Engineer: The target is a PCI domain-containing protein from Pentapetalae, possibly just one domain of it, and the binder is a 90-residue minibinder.

Target sequence: MDMHIELYYCRFEAFKILAKNYLNLDSHLLLGEIETLLEETNMTPADVAENLMVKDGVDGSLKGLIRALEQMKLNQHSDEQEKEINK

Starting binder: SKDKEEFIKFLEMLINFVKDIMKLEGDDWKEGVEFLIELVKFKKKKLPGYSPDFDRIENAAIEVYNSDDKEAQKFLVKLKKILKEILESV

Computed backbone of the complex, before any changes:
């Protein structure tokens, strides 16, 4: 069974231009981590923007977004484990 | 003034952001416009003295967001023109 999955939950291309224009970043060590986390989660663009705009400074903004994405990923794992236990 | 200088810099950033959104492939432009709308809402709260200008920008951006793929470029050009008009009037 071949599943042709396009990454509809990863919008890194639009995030990159947001980072470029809003944060003045063409590259940053954390952008690769954000790309991966966006692929692993279903955070909406509105929530991404809100998490990015809460912090002062570039590093604070990116780290804040990463923490929110990591929490969302952990909640996904917790839900999966809960389903396994309740079989 | 400090608010005026901040508003001018924000408009200049938005013009460049629109140009970059216009280069996105597929339906990525829609996510870019959604980000732009959120930036406008955020900055409006910080610079309430420019609320009519922010409302005009937001309405134009929403018009882009609600367009289809064939019309998106036309409305992005319109949004960019509105940003430039506001920048010239500040």
């Amino acid at each position: 069974m071949d599943m042709h999955i396009e990454l509809y939950y990863c919008r890194f291309e639009a995030f990159k231009i947001l980072a470029k224009n809003y944060l003045n970043l063409d590259s940053h060590l954390l952008l690769g981590e954000i790309e991966t986390l966006l692929e692993e989660t279903n955070m909406t663009p509105a929530d991404v923007a809100e998490n990015l705009m809460v912090k002062d400074g570039v590093d604070g903004s990116l780290k804040g977004l990463i923490r929110a994405l990591e929490q969302m990923k952990l909640n996904q794992h917790s839900d999966e484990q809960e389903k396994e236990i309740n079989k | 003034s400090k608010d005026k200088e901040e508003f001018i810099k924000f408009l200049e950033m938005l013009i460049n952001f629109v140009k970059d959104i216009m280069k996105l492939e597929g339906d990525d432009w829609k996510e870019g416009v959604e980000f732009l709308i959120e930036l406008v809402k955020f900055k409006k709260k910080k610079l309430p003295g420019y609320s009519p200008d922010f409302d005009r920008i937001e309405n134009a951006a929403i018009e882009v967001y609600n367009s289809d793929d064939k019309e998106a470029q036309k409305f992005l050009v319109k949004l960019k023109k509105i940003l430039k008009e506001i920048l010239e009037s500040v």

Where does the binder sit?

Analyst: Its first two helices cover a hydrophobic patch around the target's A14, I17, L18 and P45, bordered by polar R11, K20, N21 and E50. All structures and outcomes here come from computation, not from measured binding.

Engineer: Each design makes swaps in the incumbent, the best binder so far, and is compared with it. What does N16A+F35L+E38K do?

Analyst: It ranks far worse, with no reliable pose. The binder's F35 originally fills the patch, E38 lies near the target's E50, and N16 only grazes the target. Leucine may underfill the patch, but the swaps aren't separated.

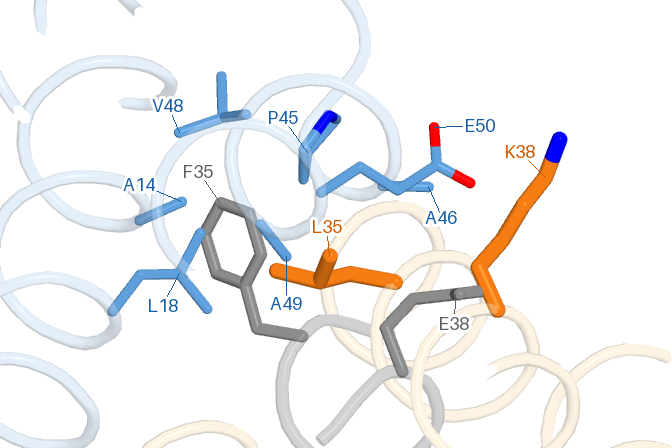
F35L and E38K near the target's A14, L18, P45 and E50, with old side chains gray, new ones orange and target residues blue. Here and below, any dashes link polar atoms that lie close in one sampled model; only those that persist from model to model count as bonds in the text.

Engineer: And D20F, in helix 1?

Analyst: The predicted effect is strongly negative, and the binder's placement becomes uncertain. Aspartate forms a salt bridge with the target's K20 and a hydrogen bond to its N21. A phenyl ring can supply neither.

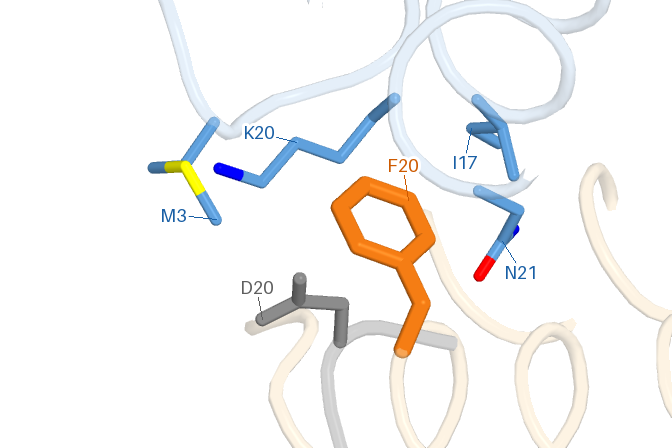
D20F beside the target's I17, K20 and N21.

Engineer: What about E31D+E38L, in helix 2?

Analyst: It ranks worse. The shorter D31 still touches the target's P45 but loses the salt bridge to R11. L38 keeps contact with the target's A46 and A49 and removes a repulsion with E50, which apparently doesn't compensate.

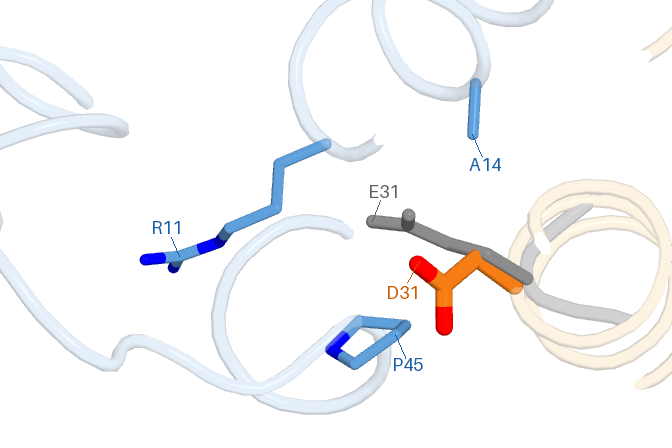
E31D with the target's R11, A14 and P45.

Engineer: How does F17Q fare?

Analyst: The modelled interface deteriorates. Phenylalanine lies against the target's I17, L18 and N21. Glutamine hydrogen-bonds to N21 but loses L18, suggesting that hydrophobic coverage matters in this pose.

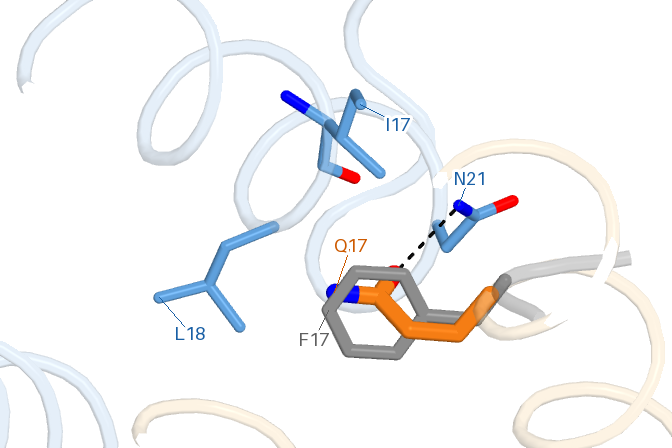
F17Q facing the target's I17, L18 and N21.

Engineer: And D20H+L24F?

Analyst: That is predicted to be very harmful, leaving no dependable pose. Position 20 loses its negative charge, while a ring replaces the loop leucine resting on the target's E13, A14 and I17. Either could be responsible.

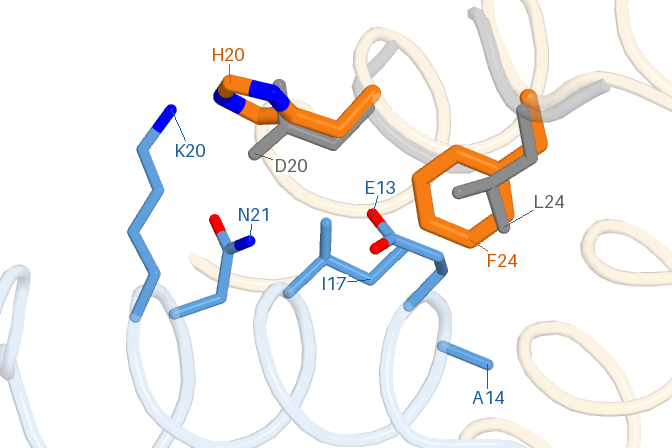
D20H and L24F laid onto the earlier pose, near the target's E13, I17 and K20.

Engineer: What happens with D20W+L24I+E38D?

Analyst: It ranks far worse, and the binder has no convincing placement. Tryptophan cannot keep the salt bridge to the target's K20, though the branched isoleucine and shortened acid may also contribute. The starting binder remains the incumbent.

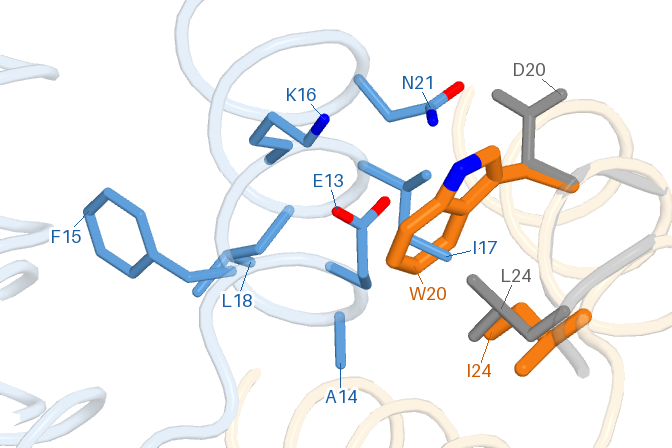
D20W and L24I laid onto the earlier pose, by the target's A14, I17 and N21.

Engineer: What does D28L do, in helix 2?

Analyst: It ranks better and becomes the incumbent. Aspartate only brushes the target's E13 and A14, whereas leucine rests against R11, plausibly suiting arginine's hydrocarbon stem. The binder's D27 gains a salt bridge to that arginine, and its E34 a hydrogen bond to the target's A46 backbone, though its L24 and L39 lose some packing.

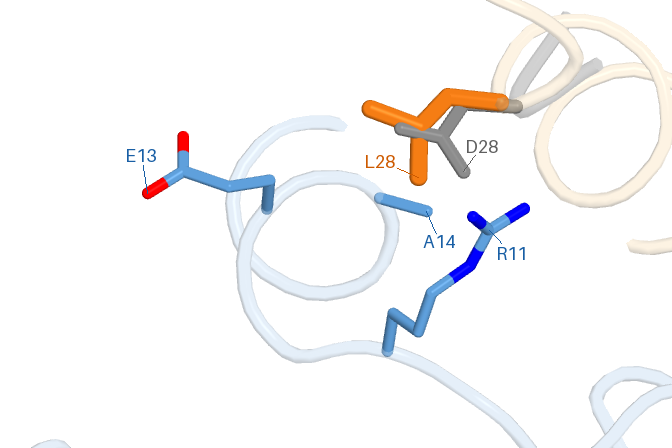
D28L among the target's R11, E13 and A14.

Engineer: And D20Q on that background?

Analyst: The modelled interface deteriorates sharply. Glutamine still touches the target's K20, but the salt bridge, the N21 hydrogen bond and the I17 contact disappear. Polarity alone seems insufficient in this arrangement.

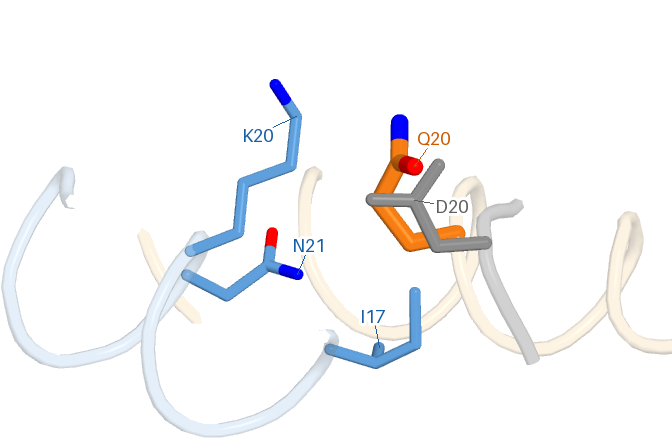
D20Q alongside the target's I17, K20 and N21.

Engineer: How about E34N+F35M?

Analyst: The predicted effect is positive, so both carry forward. N34 keeps the hydrogen bond to the target's A46 backbone without a charge. M35 holds the target's A14, L18, P45 and V48, trading C10 and F15 for A49, and the binder's L39 regains the target's L18. Flexible methionine may fit more snugly, but neither swap is isolated.

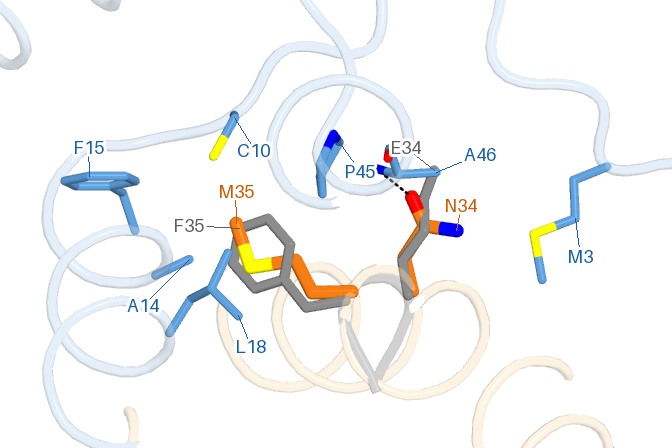
E34N and F35M with the target's A14, L18, P45 and A46.

Engineer: What about F17M?

Analyst: It ranks far worse. Methionine touches the same target residues, I17, L18 and N21, but the backbone hydrogen bond to N21 goes and the pose shifts. The binder's D27, L28 and E31 all lose the target's R11, which may explain the cost.

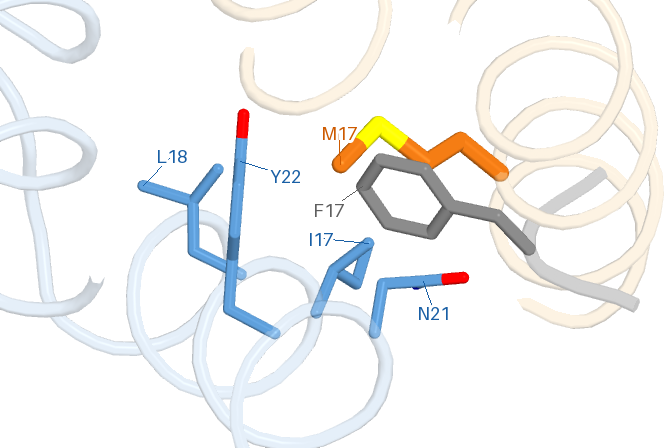
F17M near the target's I17, L18 and N21.

Engineer: And D20Q+I21T+V64A?

Analyst: The predicted effect is heavily negative, with no trustworthy pose. D20Q is already costly alone. The binder's I21 and V64 make no steady target contact, so any further harm might come from weaker packing within the binder.

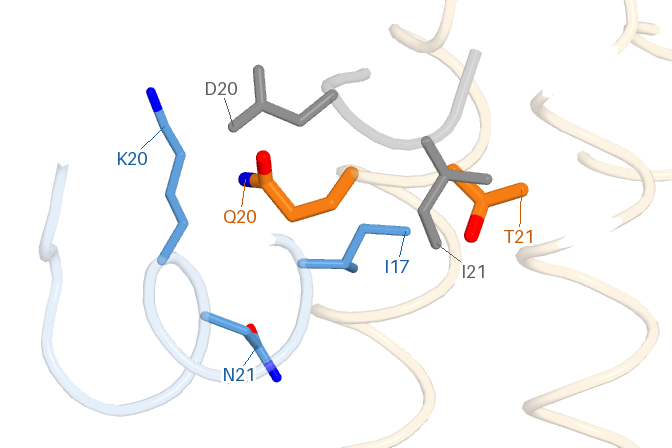
D20Q and I21T by the target's I17, K20 and N21.

Engineer: What comes of E38H+F42H?

Analyst: It ranks far worse, and no clear pose emerges. The binder's E38 touches the target's A46, A49 and E50, and its F42 touches M53. Losing that hydrophobic ring may hurt, but the blame can't be divided.

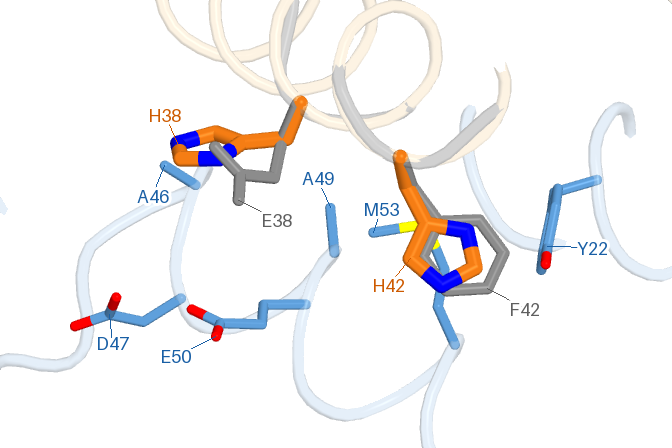
E38H and F42H laid onto the earlier pose, near the target's A46, E50 and M53.

Engineer: And F17M+D20Q+E38H?

Analyst: The modelled interface improves, making this the incumbent. The pose shifts: H38 leaves the target's A46, A49 and E50 for L7, T44 and P45, and hydrogen-bonds to the Y8 backbone. The binder's N34 also bonds to that backbone, and its E31 to the target's E13 backbone. M17 keeps the target's I17 and N21, while Q20 retains only the N21 hydrogen bond.

Each swap appears earlier in a losing design. The new hold on the target's N-terminal loop probably makes the lost K20 and R11 contacts dispensable, but the credit belongs to the combination.

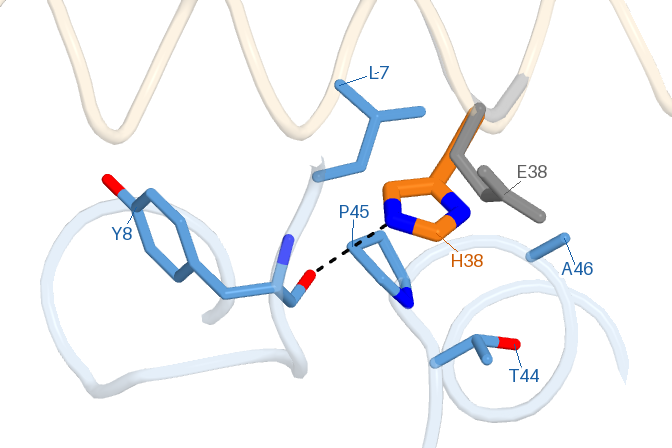
E38H, with the old binder laid onto the new pose, beside the target's L7, Y8, T44 and P45.

Engineer: What does L28I do?

Analyst: It is predicted to be harmless, ranking about the same, so the incumbent keeps leucine. Both side chains touch the target's E13, and the binder's E31 adds contact with the target's A14. Branching seems to matter little here.

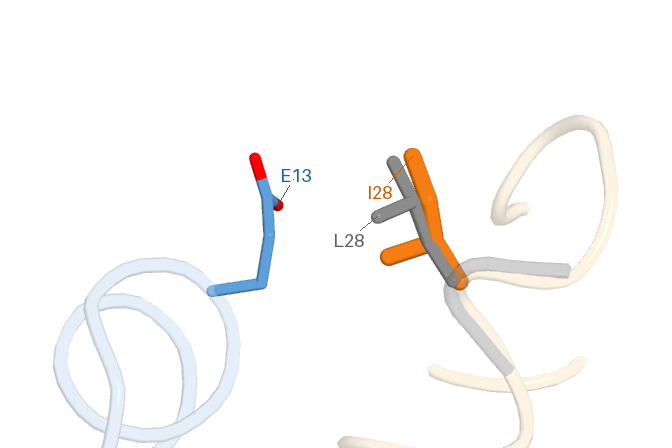
L28I against the target's E13.

Engineer: And N34I+L39M?

Analyst: The predicted effect is strongly negative, and the pose is unresolved. Isoleucine lacks the amide that can hydrogen-bond to the target's Y8 backbone. That is a plausible cause, though methionine also replaces the leucine contacting the target's L18.

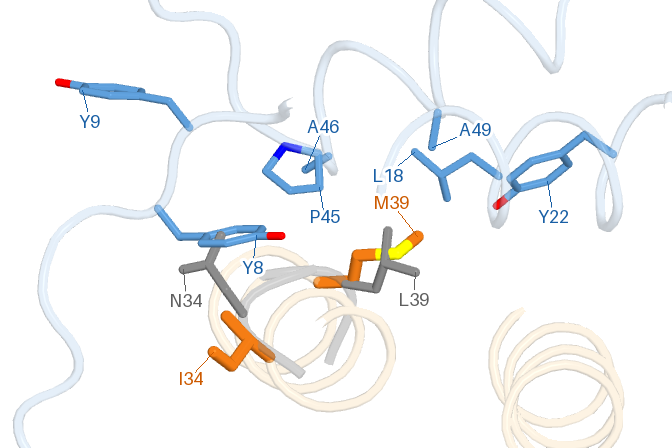
N34I and L39M near the target's Y8, L18 and P45.

Engineer: How does M13W fare, in helix 1?

Analyst: It ranks far worse. Tryptophan keeps the target's N21 and Y22 and adds L18, but the binder's L39 loses that leucine and its M17 loses N21. The large ring seems to displace its neighbours.

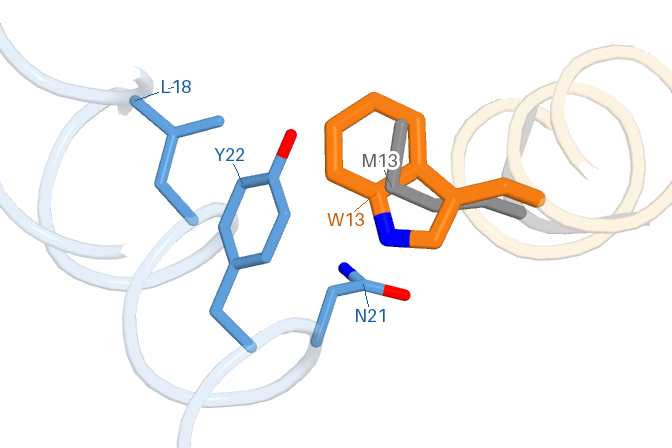
M13W with the target's L18, N21 and Y22.

Engineer: What about N16A+L24A+F42S?

Analyst: That is predicted to be severely harmful, with no credible pose. The binder's N16 and L24 hardly reach the target, whereas its F42 now lies on the target's A46 and E50. Losing the ring is the likeliest cause, though unproven.

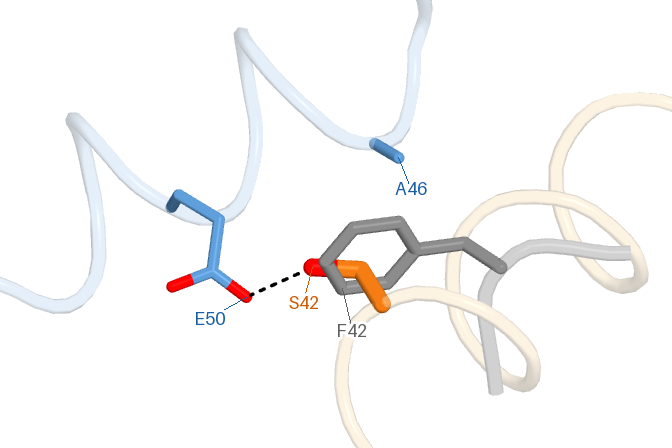
F42S beside the target's A46 and E50.

Engineer: And Y65Q, in helix 3?

Analyst: The modelled interface deteriorates markedly. Tyrosine covers the target's I5 and L7 and hydrogen-bonds to the E6 backbone, while glutamine makes no lasting contact. The binder's E31 and N34 also lose their bonds to the target's Y8, suggesting that tyrosine steadies the whole loop.

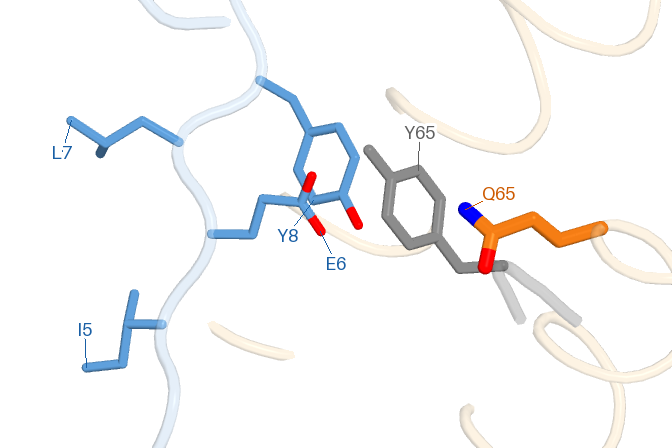
Y65Q by the target's I5, E6, L7 and Y8.

Engineer: Which design comes out best?

Analyst: The one carrying F17M+D20Q+D28L+E34N+F35M+E38H. It ranks far better than the start, with a confidently predicted interface.

Its sequence: SKDKEEFIKFLEMLINMVKQIMKLEGDLWKEGVNMLIHLVKFKKKKLPGYSPDFDRIENAAIEVYNSDDKEAQKFLVKLKKILKEILESV

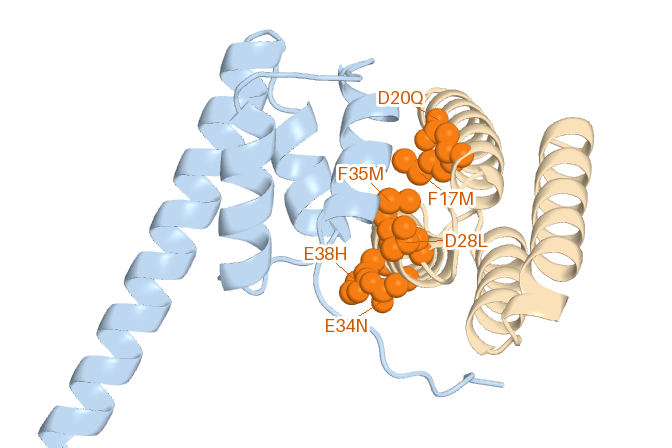
The final complex, with the target pale blue, the binder pale orange and side chains that differ from the start as orange spheres.

Engineer: So what does this target want from a binder?

Analyst: The predictions favor hydrophobic side chains, the binder's M35 and L39, over the target's L18 patch, with flexible M13 and M17 and polar Q20 around the target's N21. They favor hydrogen-bonding residues at binder positions 31, 34 and 38 along the target's Y8 backbone, and tyrosine at 65 over its I5 and L7, supported by the binder's I37 and I62. On the other flank, the binder's F42 and K46 meet the target's E50 through packing and a salt bridge. Position 28 accepts leucine or isoleucine.

They disfavor tryptophan at binder position 13, glutamine at 65 and, less certainly, a nonpolar residue at 34 or loss of the phenylalanine at 42. In the earlier pose they also disfavor replacing the binder's F17 or D20 alone, so each side chain needs judging together with its neighbours and the pose they produce.